# Mutating a nanobody against bacterial nitrate reductase

The target is a bacterial nitrate reductase sequence, possibly a single domain of the enzyme. The site is mostly a surface of strands with exposed hydrophobic side chains, bordered by loops and a helix that carry charged residues.

Target sequence: MRALKAAARTLFDAADDDAVVVNELSCTEPGCPPIETVVALLRAGSEPRQVKVHKPVGEVTEDDLRVAIQKGHEHRHPSG

Starting nanobody: QVQLVESGGGSVQAGGSLRLSCAASGSDFIILAVGWYRQAPGKQRELVAAIERSGDTYYADFVKGRFTISRDNAKNTVYLQMNSLKPEDTAVYYCKALILLLGGDREIDWYWGQGTQVTVSS

Backbone model:
């Protein structure tokens, strides 16, 4: 967990006053991915960011984060 | 659909305390994370504190030790206990939540509250 958050801070280029949050989600509904990890960045002066990785949190690698963050423009919720 | 409502703001004298609440209501959902932000007139918005679903917390350096963030999952509510308040804490306080919608789509999105005013007089 601590290592995953440190990697996320680097890959998001987080400021010192930004916060990283990590959540593992399970889905019991048909057709859902069985397990996924959500990594989010809360920023003081900017819109927050989040990415999803379709792995349990213990299986998420730095490369997984890098790919997900590069694709994050596609997964970011546009401002309304 | 989810709505966030902040409450608990008000006016206090320096050294006083306030407890802010951020209550989420709506269809089936899970709160994944909540951040409390504040903004005073003419200043940039600041992240004050955040809490994960696991209970892990973050505090900005300027409020660490005076404020405590917590959550009550049964009530879908996140609290910010603010102690030893100072005039510079005067601002509108907003909660922002990352929420997983449990209806079929499993969308994850950010929701803002409307804000609650905190005024600390010397």
């Amino acid at each position: 967990m601590r290592a995953l958050k440190a990697a996320a801070r680097t890959l998001f280029d987080a400021a010192d006053d930004d916060a990283v949050v990590v959540n593992e989600l399970s889905c019991t509904e048909p057709g859902c991915p069985p397990i996924e990890t959500v990594v989010a960045l809360l920023r003081a002066g900017s819109e927050p960011r989040q990415v999803k990785v379709h792995k349990p949190v213990g299986e998420v690698t730095e490369d997984d984060l890098r790919v997900a963050i590069q694709k994050g423009h596609e997964h970011r919720h546009p401002s309304g | 659909q989810v709505q966030l409502v902040e409450s608990g703001g008000g006016s206090v004298q320096a050294g006083g305390s306030l407890r802010l609440s951020c209550a989420a209501s709506g269809s089936d959902f899970i709160i994944l994370a909540v951040g409390w932000y504040r903004q005073a007139p003419g200043k940039q918005r600041e992240l004050v504190a955040a809490i994960e679903r696991s209970g892990d917390t973050y505090y900005a350096d300027f409020v660490k030790g005076r404020f405590t963030i917590s959550r009550d999952n049964a009530k879908n509510t996140v609290y910010l206990q603010m102690n030893s308040l100072k005039p510079e804490d005067t601002a509108v306080y907003y909660c922002k939540a990352l929420i997983l919608l449990l209806g079929g789509d499993r969308e994850i999105d950010w929701y803002w509250g409307q804000g609650t005013q905190v005024t600390v007089s010397s």

All structures and outcomes here are computed predictions, and none has been checked at the bench. Numbering runs sequentially along each chain, without an antibody scheme. Mutations are always in the binder, and each round starts from the baseline, the best design so far.

## Round 1

The mutations are glutamate 52 to methionine, lysine 96 to tyrosine, arginine 106 to valine and isoleucine 108 to glutamate. Glu52 in CDR2 forms a salt bridge with target Lys5 and contacts Val21 and Val22. In CDR3, Lys96 rests on target Pro48, Arg106 grazes the surface, and Ile108 meets target Val38 and Lys52.

This form is predicted to grip the target far less tightly, so it is dropped. No reliable pose emerges, but losing a salt bridge and putting charge beside a valine are both plausible costs.

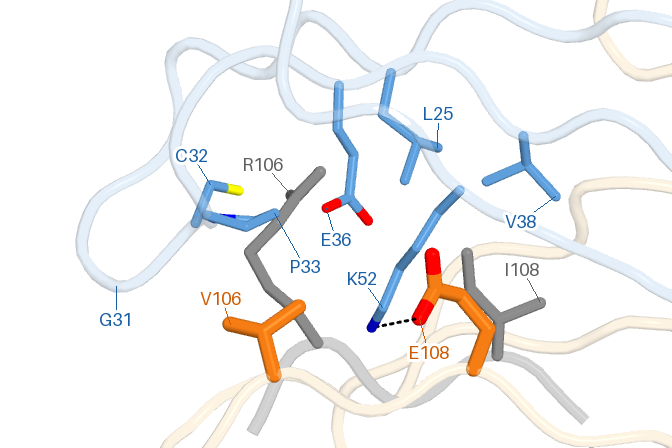
Isoleucine 108 to glutamate and arginine 106 to valine, with old side chains gray, new ones orange, and target residues including Leu25, Val38 and Lys52 blue. These views use one predicted model apiece and draw its polar contacts as dashes; the text follows the consensus of the predictions, so the two can differ.

## Round 2

This round changes leucine 32 to aspartate, glycine 35 to aspartate and leucine 102 to tyrosine. In CDR1, Leu32 lies against target Leu25 and Gly35 just reaches target Leu42. Leu102 in CDR3 has no consistent partner.

With these introduced, the predicted verdict is severe impairment, and the baseline stays. The binder's placement becomes uncertain, perhaps because the carboxylates would have to shed water beside leucines.

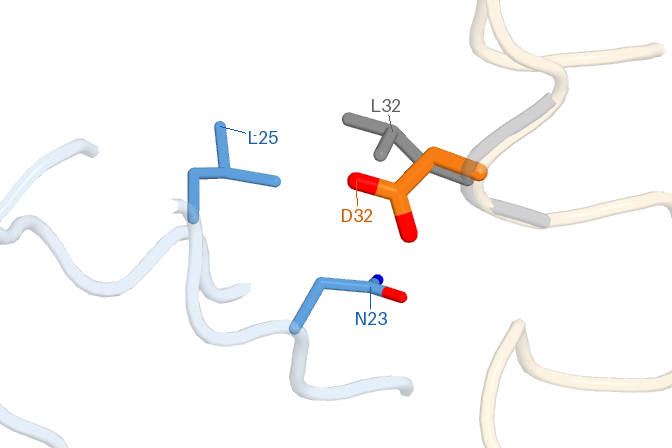
Leucine 32 to aspartate, overlaid on the earlier pose near target Asn23 and Leu25.

## Round 3

Next come leucine 32 to valine, arginine 53 to histidine, leucine 100 to alanine and glycine 104 to glutamine. Both leucines contact target Leu25, Arg53 in CDR2 brushes target Asn23, and Gly104 in CDR3 makes no lasting contact.

Here's what the set does: it leaves predicted affinity about the same, and is not kept. Val32 meets target Asn23 and Val38, His53 rests on Asn23, and Ala100 nearly loses Leu25. Binder Arg106 picks up target Leu25 and Pro33, so gains may offset losses.

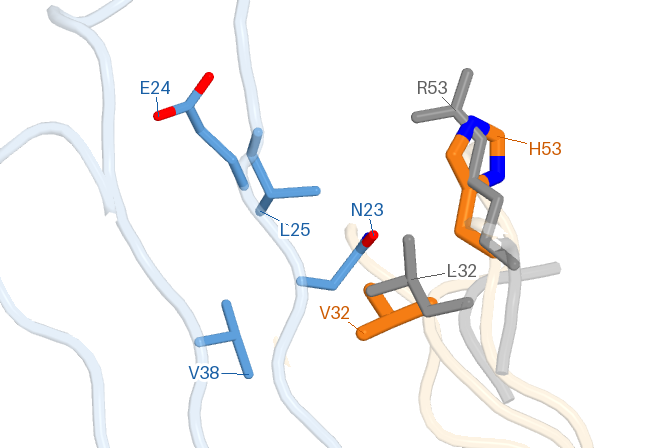
Leucine 32 to valine and arginine 53 to histidine, with target Asn23, Leu25 and Val38.

## Round 4

CDR3 takes aspartate 105 to serine and isoleucine 108 to leucine. Asp105 has no regular partner, while Ile108 touches target Val38 and Lys52.

The pair goes down as a predicted improvement and becomes the baseline. Leu108 keeps target Val38, and Ser105 stays unengaged. Leucine's different branching might fit better, but the contacts show no clear cause.

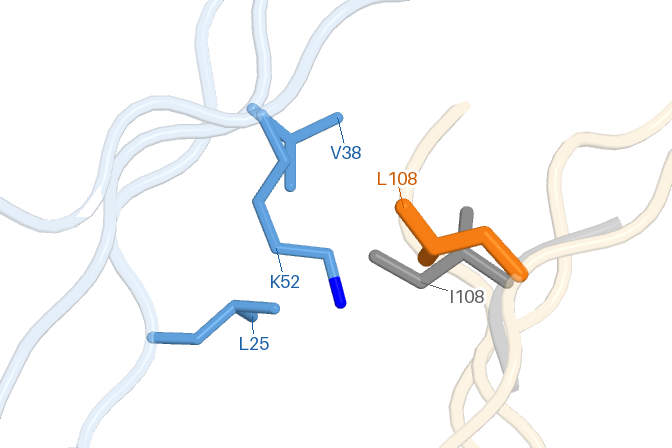
Isoleucine 108 to leucine, with target Leu25, Val38 and Lys52.

## Round 5

Here CDR3 gets lysine 96 to tryptophan, arginine 106 to phenylalanine, leucine 108 to methionine and tryptophan 110 to phenylalanine. The first three contact target Pro48, Cys27 and Val38, respectively. Trp110 covers target Ala40, Leu42 and Pro48 and hydrogen bonds to Gln50.

Honestly, the modelled mutant looks like a big step backward, and it is discarded. There is no dependable pose. Phenylalanine lacks tryptophan's hydrogen bond donor, and a bulky Trp96 could crowd the same patch.

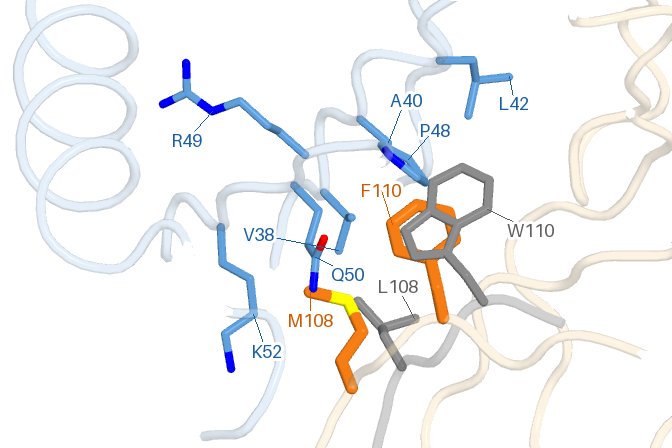
Tryptophan 110 to phenylalanine and leucine 108 to methionine, with target Val38, Ala40, Leu42, Pro48 and Gln50.

## Round 6

CDR2 receives glutamate 52 to aspartate, arginine 53 to tyrosine and tyrosine 58 to tryptophan. Glu52 pairs with target Lys5 and contacts Val21 and Val22. The Arg53 backbone hydrogen bonds to target Asn23, while Tyr58 touches target Ala19 and bonds to the Asp17 backbone.

Once these are made, the computed interaction is strengthened, and all three carry forward. Asp52 keeps the salt bridge but loses a hydrogen bond to the target Val22 backbone. Tyr53 adds packing against target Asn23, and Trp58 spreads over target Asp17, Asp18 and Ala19 without the old hydrogen bond. Broader aromatic contact may outweigh the lost bonds, though no mutation is isolated.

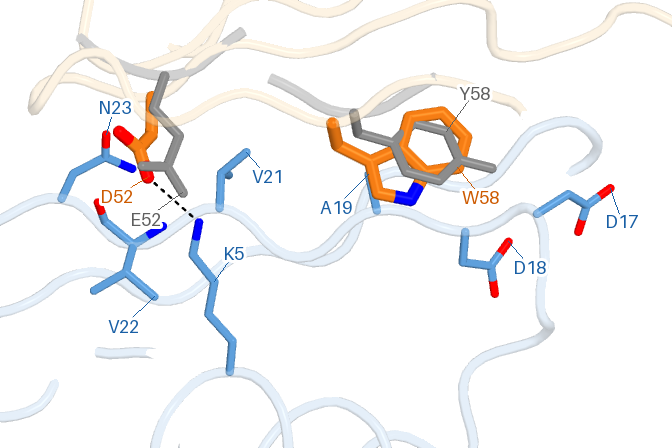
Glutamate 52 to aspartate and tyrosine 58 to tryptophan, with target Lys5, Asp17, Asp18, Ala19 and Val21.

## Round 7

The mutations are glycine 35 to serine and leucine 108 to serine. Gly35 skims target Leu42, and Leu108 sits on target Val38.

This form is expected to hold the target much more loosely and is dropped. Ser108 only grazes target Gln50 and Lys52, binder Leu32 loses target Leu25, and framework Tyr37 loses target Leu42. New hydrogen bonds to the target backbone apparently cannot replace that hydrophobic packing.

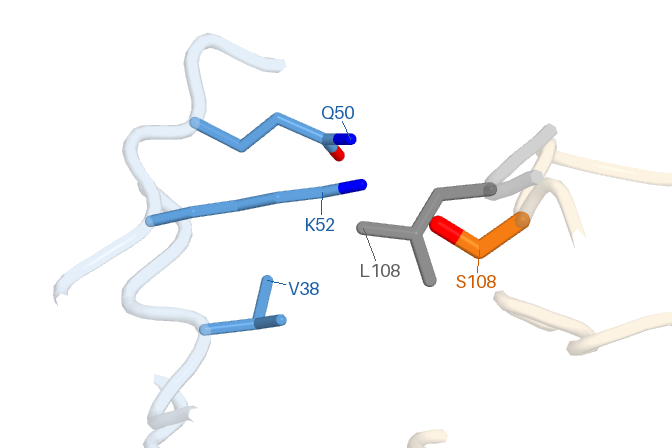
Leucine 108 to serine, with target Val38, Gln50 and Lys52.

## Round 8

This round combines alanine 33 to valine, tyrosine 53 to glutamate, leucine 98 to isoleucine and aspartate 109 to glycine. Ala33 in CDR1 contacts target Val21, and Tyr53 contacts target Asn23. In CDR3, Leu98 lightly touches target Asn23, Val38 and Ala40, while Asp109 has no stable contact.

The computed verdict is heavy impairment, so the baseline holds. Without a trustworthy pose, crowding at position 33 and loss of the ring at 53 are only guesses.

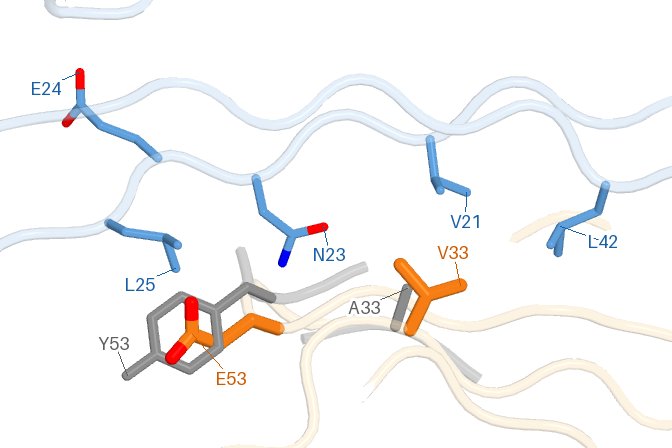
Alanine 33 to valine and tyrosine 53 to glutamate, with target Val21 and Asn23.

## Round 9

Now it is glycine 35 to glutamate, tyrosine 53 to aspartate and leucine 98 to tyrosine. Gly35 borders target Leu42, Tyr53 rests on target Asn23, and Leu98 skims the strands around target Val38.

Here's what that does: it sharply lowers predicted affinity, and nothing is kept. No clear binding mode appears. Larger polar groups at 35 and 98 may fit poorly against the hydrophobic strands.

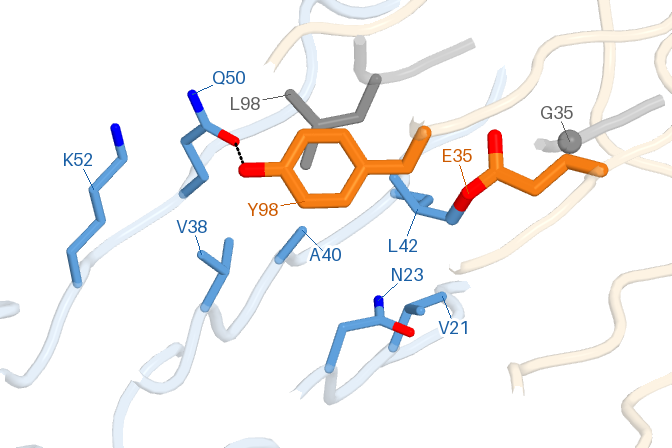
Leucine 98 to tyrosine and glycine 35 to glutamate, with target Asn23, Val38, Ala40 and Leu42.

## Round 10

The pair here is glycine 35 to glutamine and tyrosine 53 to leucine, whose original residues adjoin target Leu42 and Asn23, respectively.

This registers as a large predicted regression from the baseline, which stays. The pose is unresolved. Neither mutation adds charge, so bulk at 35 or the missing ring at 53 may be enough.

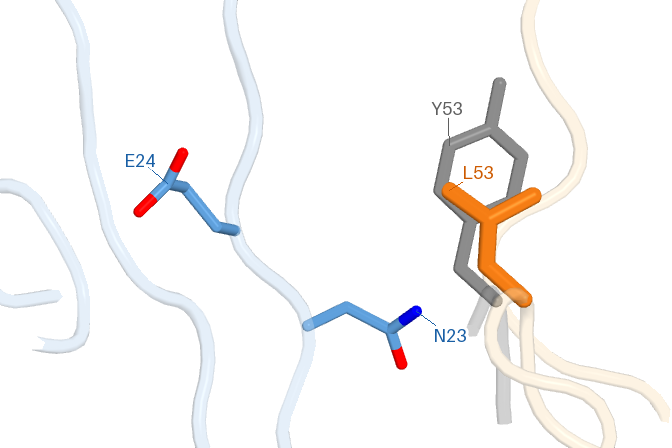
Tyrosine 53 to leucine, with target Asn23 and Glu24.

## Round 11

The changes are leucine 32 to threonine, aspartate 52 to lysine and aspartate 56 to asparagine. Leu32 contacts target Asn23 and Leu25, and both CDR2 aspartates form salt bridges with target Lys5.

Frankly, the prediction looks like a major setback, and the mutant is set aside. No convincing complex forms in the model. Removing the acids and facing target Lys5 with another lysine probably turns attraction into repulsion.

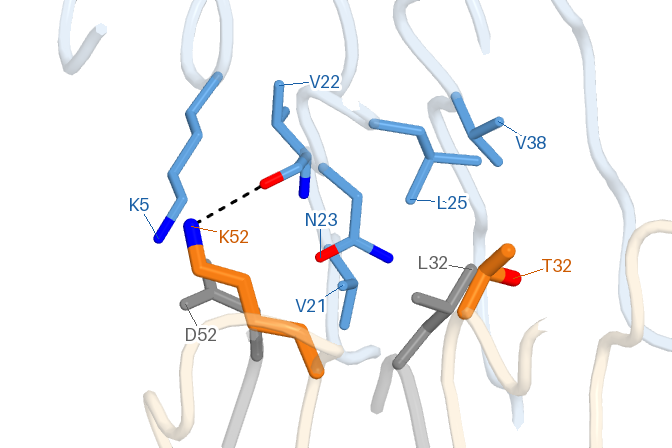
Aspartate 52 to lysine and leucine 32 to threonine, with target Lys5, Val21, Asn23 and Leu25.

## Round 12

Next are isoleucine 51 to tyrosine and arginine 106 to methionine. Ile51 in CDR2 grazes target Val21, and Arg106 leans on target Pro33.

Once both are made, the modelled interaction is undermined, so neither stays. Neither new residue holds a target contact, although binder Asp52 gains a hydrogen bond to the target Val22 backbone. Losing the arginine's packing may contribute.

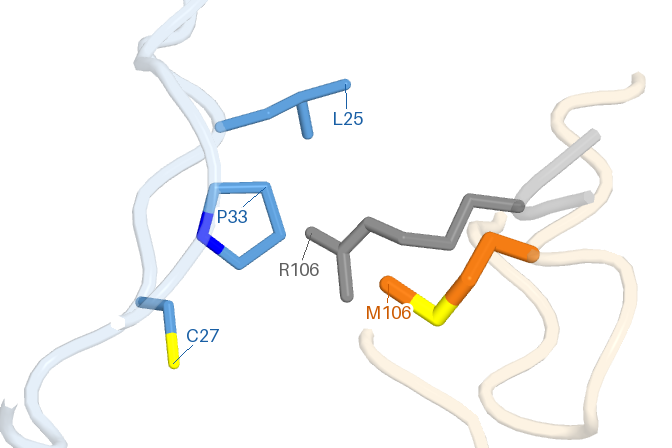
Arginine 106 to methionine, with target Leu25, Cys27 and Pro33.

## Round 13

This round pairs leucine 32 to glutamate with tryptophan 110 to phenylalanine. Leu32 touches target Asn23 and Leu25, while Trp110 engages target Ala40, Leu42, Pro48 and Gln50.

This form is predicted to grip far less tightly and is dropped. Glu32 adds hydrogen bonding to target Asn23, but Phe110 loses target Ala40 and the bond to Gln50, and binder Tyr37 loses target Leu42. Thinner coverage of this patch may be responsible, even though binder Leu108 picks up target Gln50.

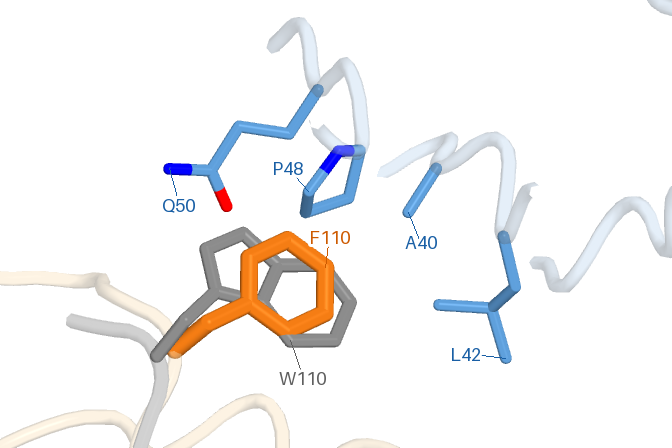
Tryptophan 110 to phenylalanine, with target Ala40, Leu42, Pro48 and Gln50.

## Round 14

The mutations are glycine 35 to lysine, alanine 50 to methionine and aspartate 56 to glutamate. Gly35 and CDR2's Ala50 both brush target Leu42, with Ala50 also near target Ala19 and Val21. Asp56 pairs with target Lys5.

If these go in, binding is expected to suffer badly, so the baseline remains. The model finds no settled pose. Long side chains at 35 and 50 may hold the surfaces apart.

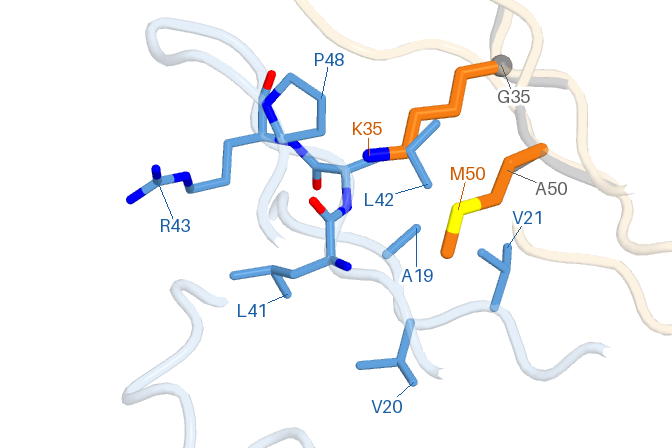
Alanine 50 to methionine and glycine 35 to lysine, overlaid on the earlier pose with target Ala19, Val21 and Leu42.

## Round 15

CDR3 takes glycine 104 to proline and aspartate 109 to asparagine. Neither original residue contacts the target consistently.

Here's the effect: computed affinity stays about level, and the pair is not adopted. Both positions remain unengaged, which fits that result, although binder Trp58 gains a hydrogen bond to the target Asp18 backbone.

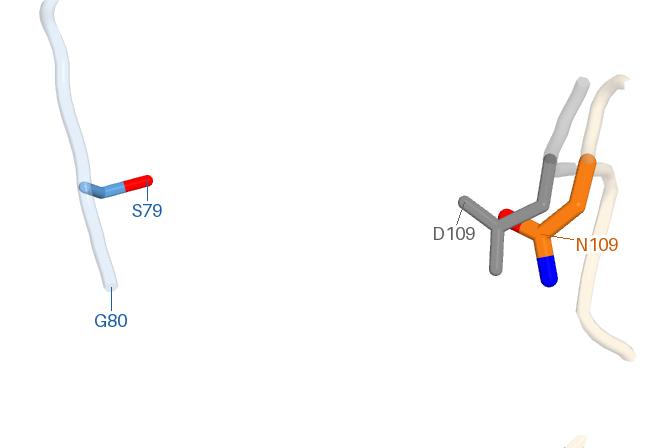
Aspartate 109 to asparagine, with target Ser79 and Gly80.

## Round 16

Aspartate 109 to asparagine returns, now with isoleucine 31 to leucine in CDR1. Neither original residue has a steady partner on the target.

This counts as a predicted improvement on the baseline, and both carry forward. The new residues also lack steady contacts, so the interface does not explain the gain. Round 15 points toward Leu31, but that mutation is not tested alone.

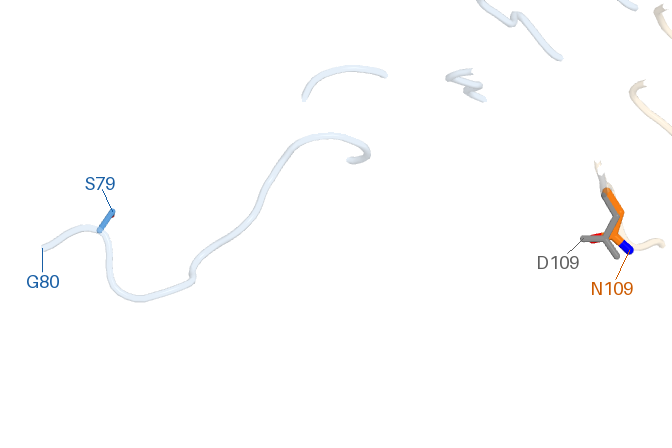
Aspartate 109 to asparagine, shown with target Ser79 and Gly80.

## Round 17

CDR2 gets aspartate 52 to phenylalanine and tryptophan 58 to asparagine. Asp52 pairs with target Lys5 and contacts Val21 and Val22, while Trp58 covers target Asp17 through Ala19.

Honestly, this mutant looks far worse in the model, and it is discarded. Its placement is unreliable. Losing the salt bridge together with the broad ring is the likely cause.

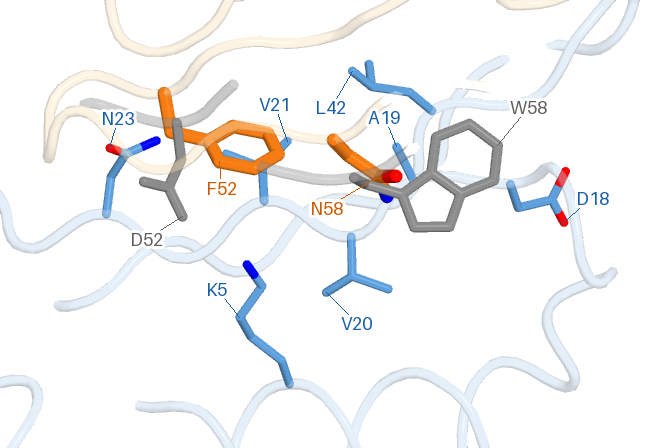
Aspartate 52 to phenylalanine and tryptophan 58 to asparagine, with target Lys5, Asp18, Ala19 and Val21.

## Round 18

The mutations are threonine 57 to proline in CDR2, plus isoleucine 99 to threonine, leucine 100 to valine and glycine 104 to proline in CDR3. Only Leu100 has a steady contact, with target Leu25.

Once these are made, the predicted interaction is strengthened, and all four are kept. Val100 retains target Leu25, and Pro104 grazes target Pro33. Binder Arg106 gains packing on target Leu25 and hydrogen bonds to the Pro33 and Pro34 backbone. Together, the mutations may shape CDR3 to present that arginine better.

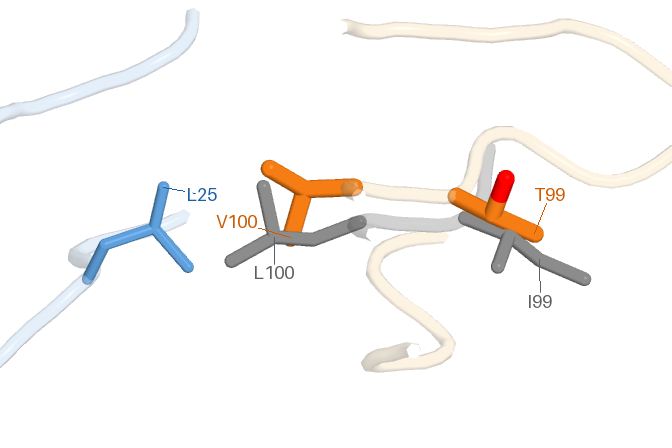
Leucine 100 to valine and isoleucine 99 to threonine, with target Leu25.

## The resulting design

The best design combines rounds 4, 6, 16 and 18. It is predicted to bind far better than the starting nanobody, with a confidently modelled interface.

Final sequence: QVQLVESGGGSVQAGGSLRLSCAASGSDFILLAVGWYRQAPGKQRELVAAIDYSGDPWYADFVKGRFTISRDNAKNTVYLQMNSLKPEDTAVYYCKALTVLLGPSRELNWYWGQGTQVTVSS

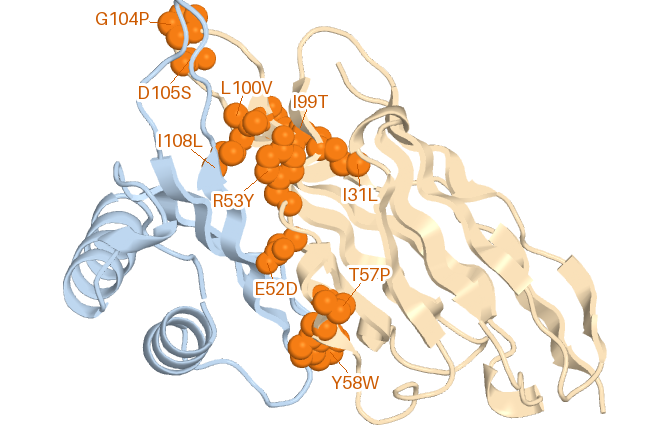
The whole final complex, with the target pale blue, the binder pale orange and side chains that differ from the start as orange spheres.

## What this target wants

The predictions favor hydrophobic coverage of the strands: binder Leu32 and Val100 on target Leu25, Ala33 on target Val21, Leu108 on target Val38, and framework Tyr37 and Leu47 around target Leu42. Tryptophan at binder position 110 both packs there and hydrogen bonds to target Gln50.

Around that core, they favor acids at binder positions 52 and 56 facing target Lys5, tyrosine at 53 against target Asn23, and tryptophan at 58 over target Asp17 through Ala19. Basic residues suit binder positions 96 and 106, which end up salt-bridged to target Glu47 and Glu36, respectively.

They disfavor enlarging binder Gly35, placing acids at 32 or 53, making 108 polar, shrinking Trp110 and removing the acid at 52. Every round changes several residues, so these preferences are inferred from patterns across variants.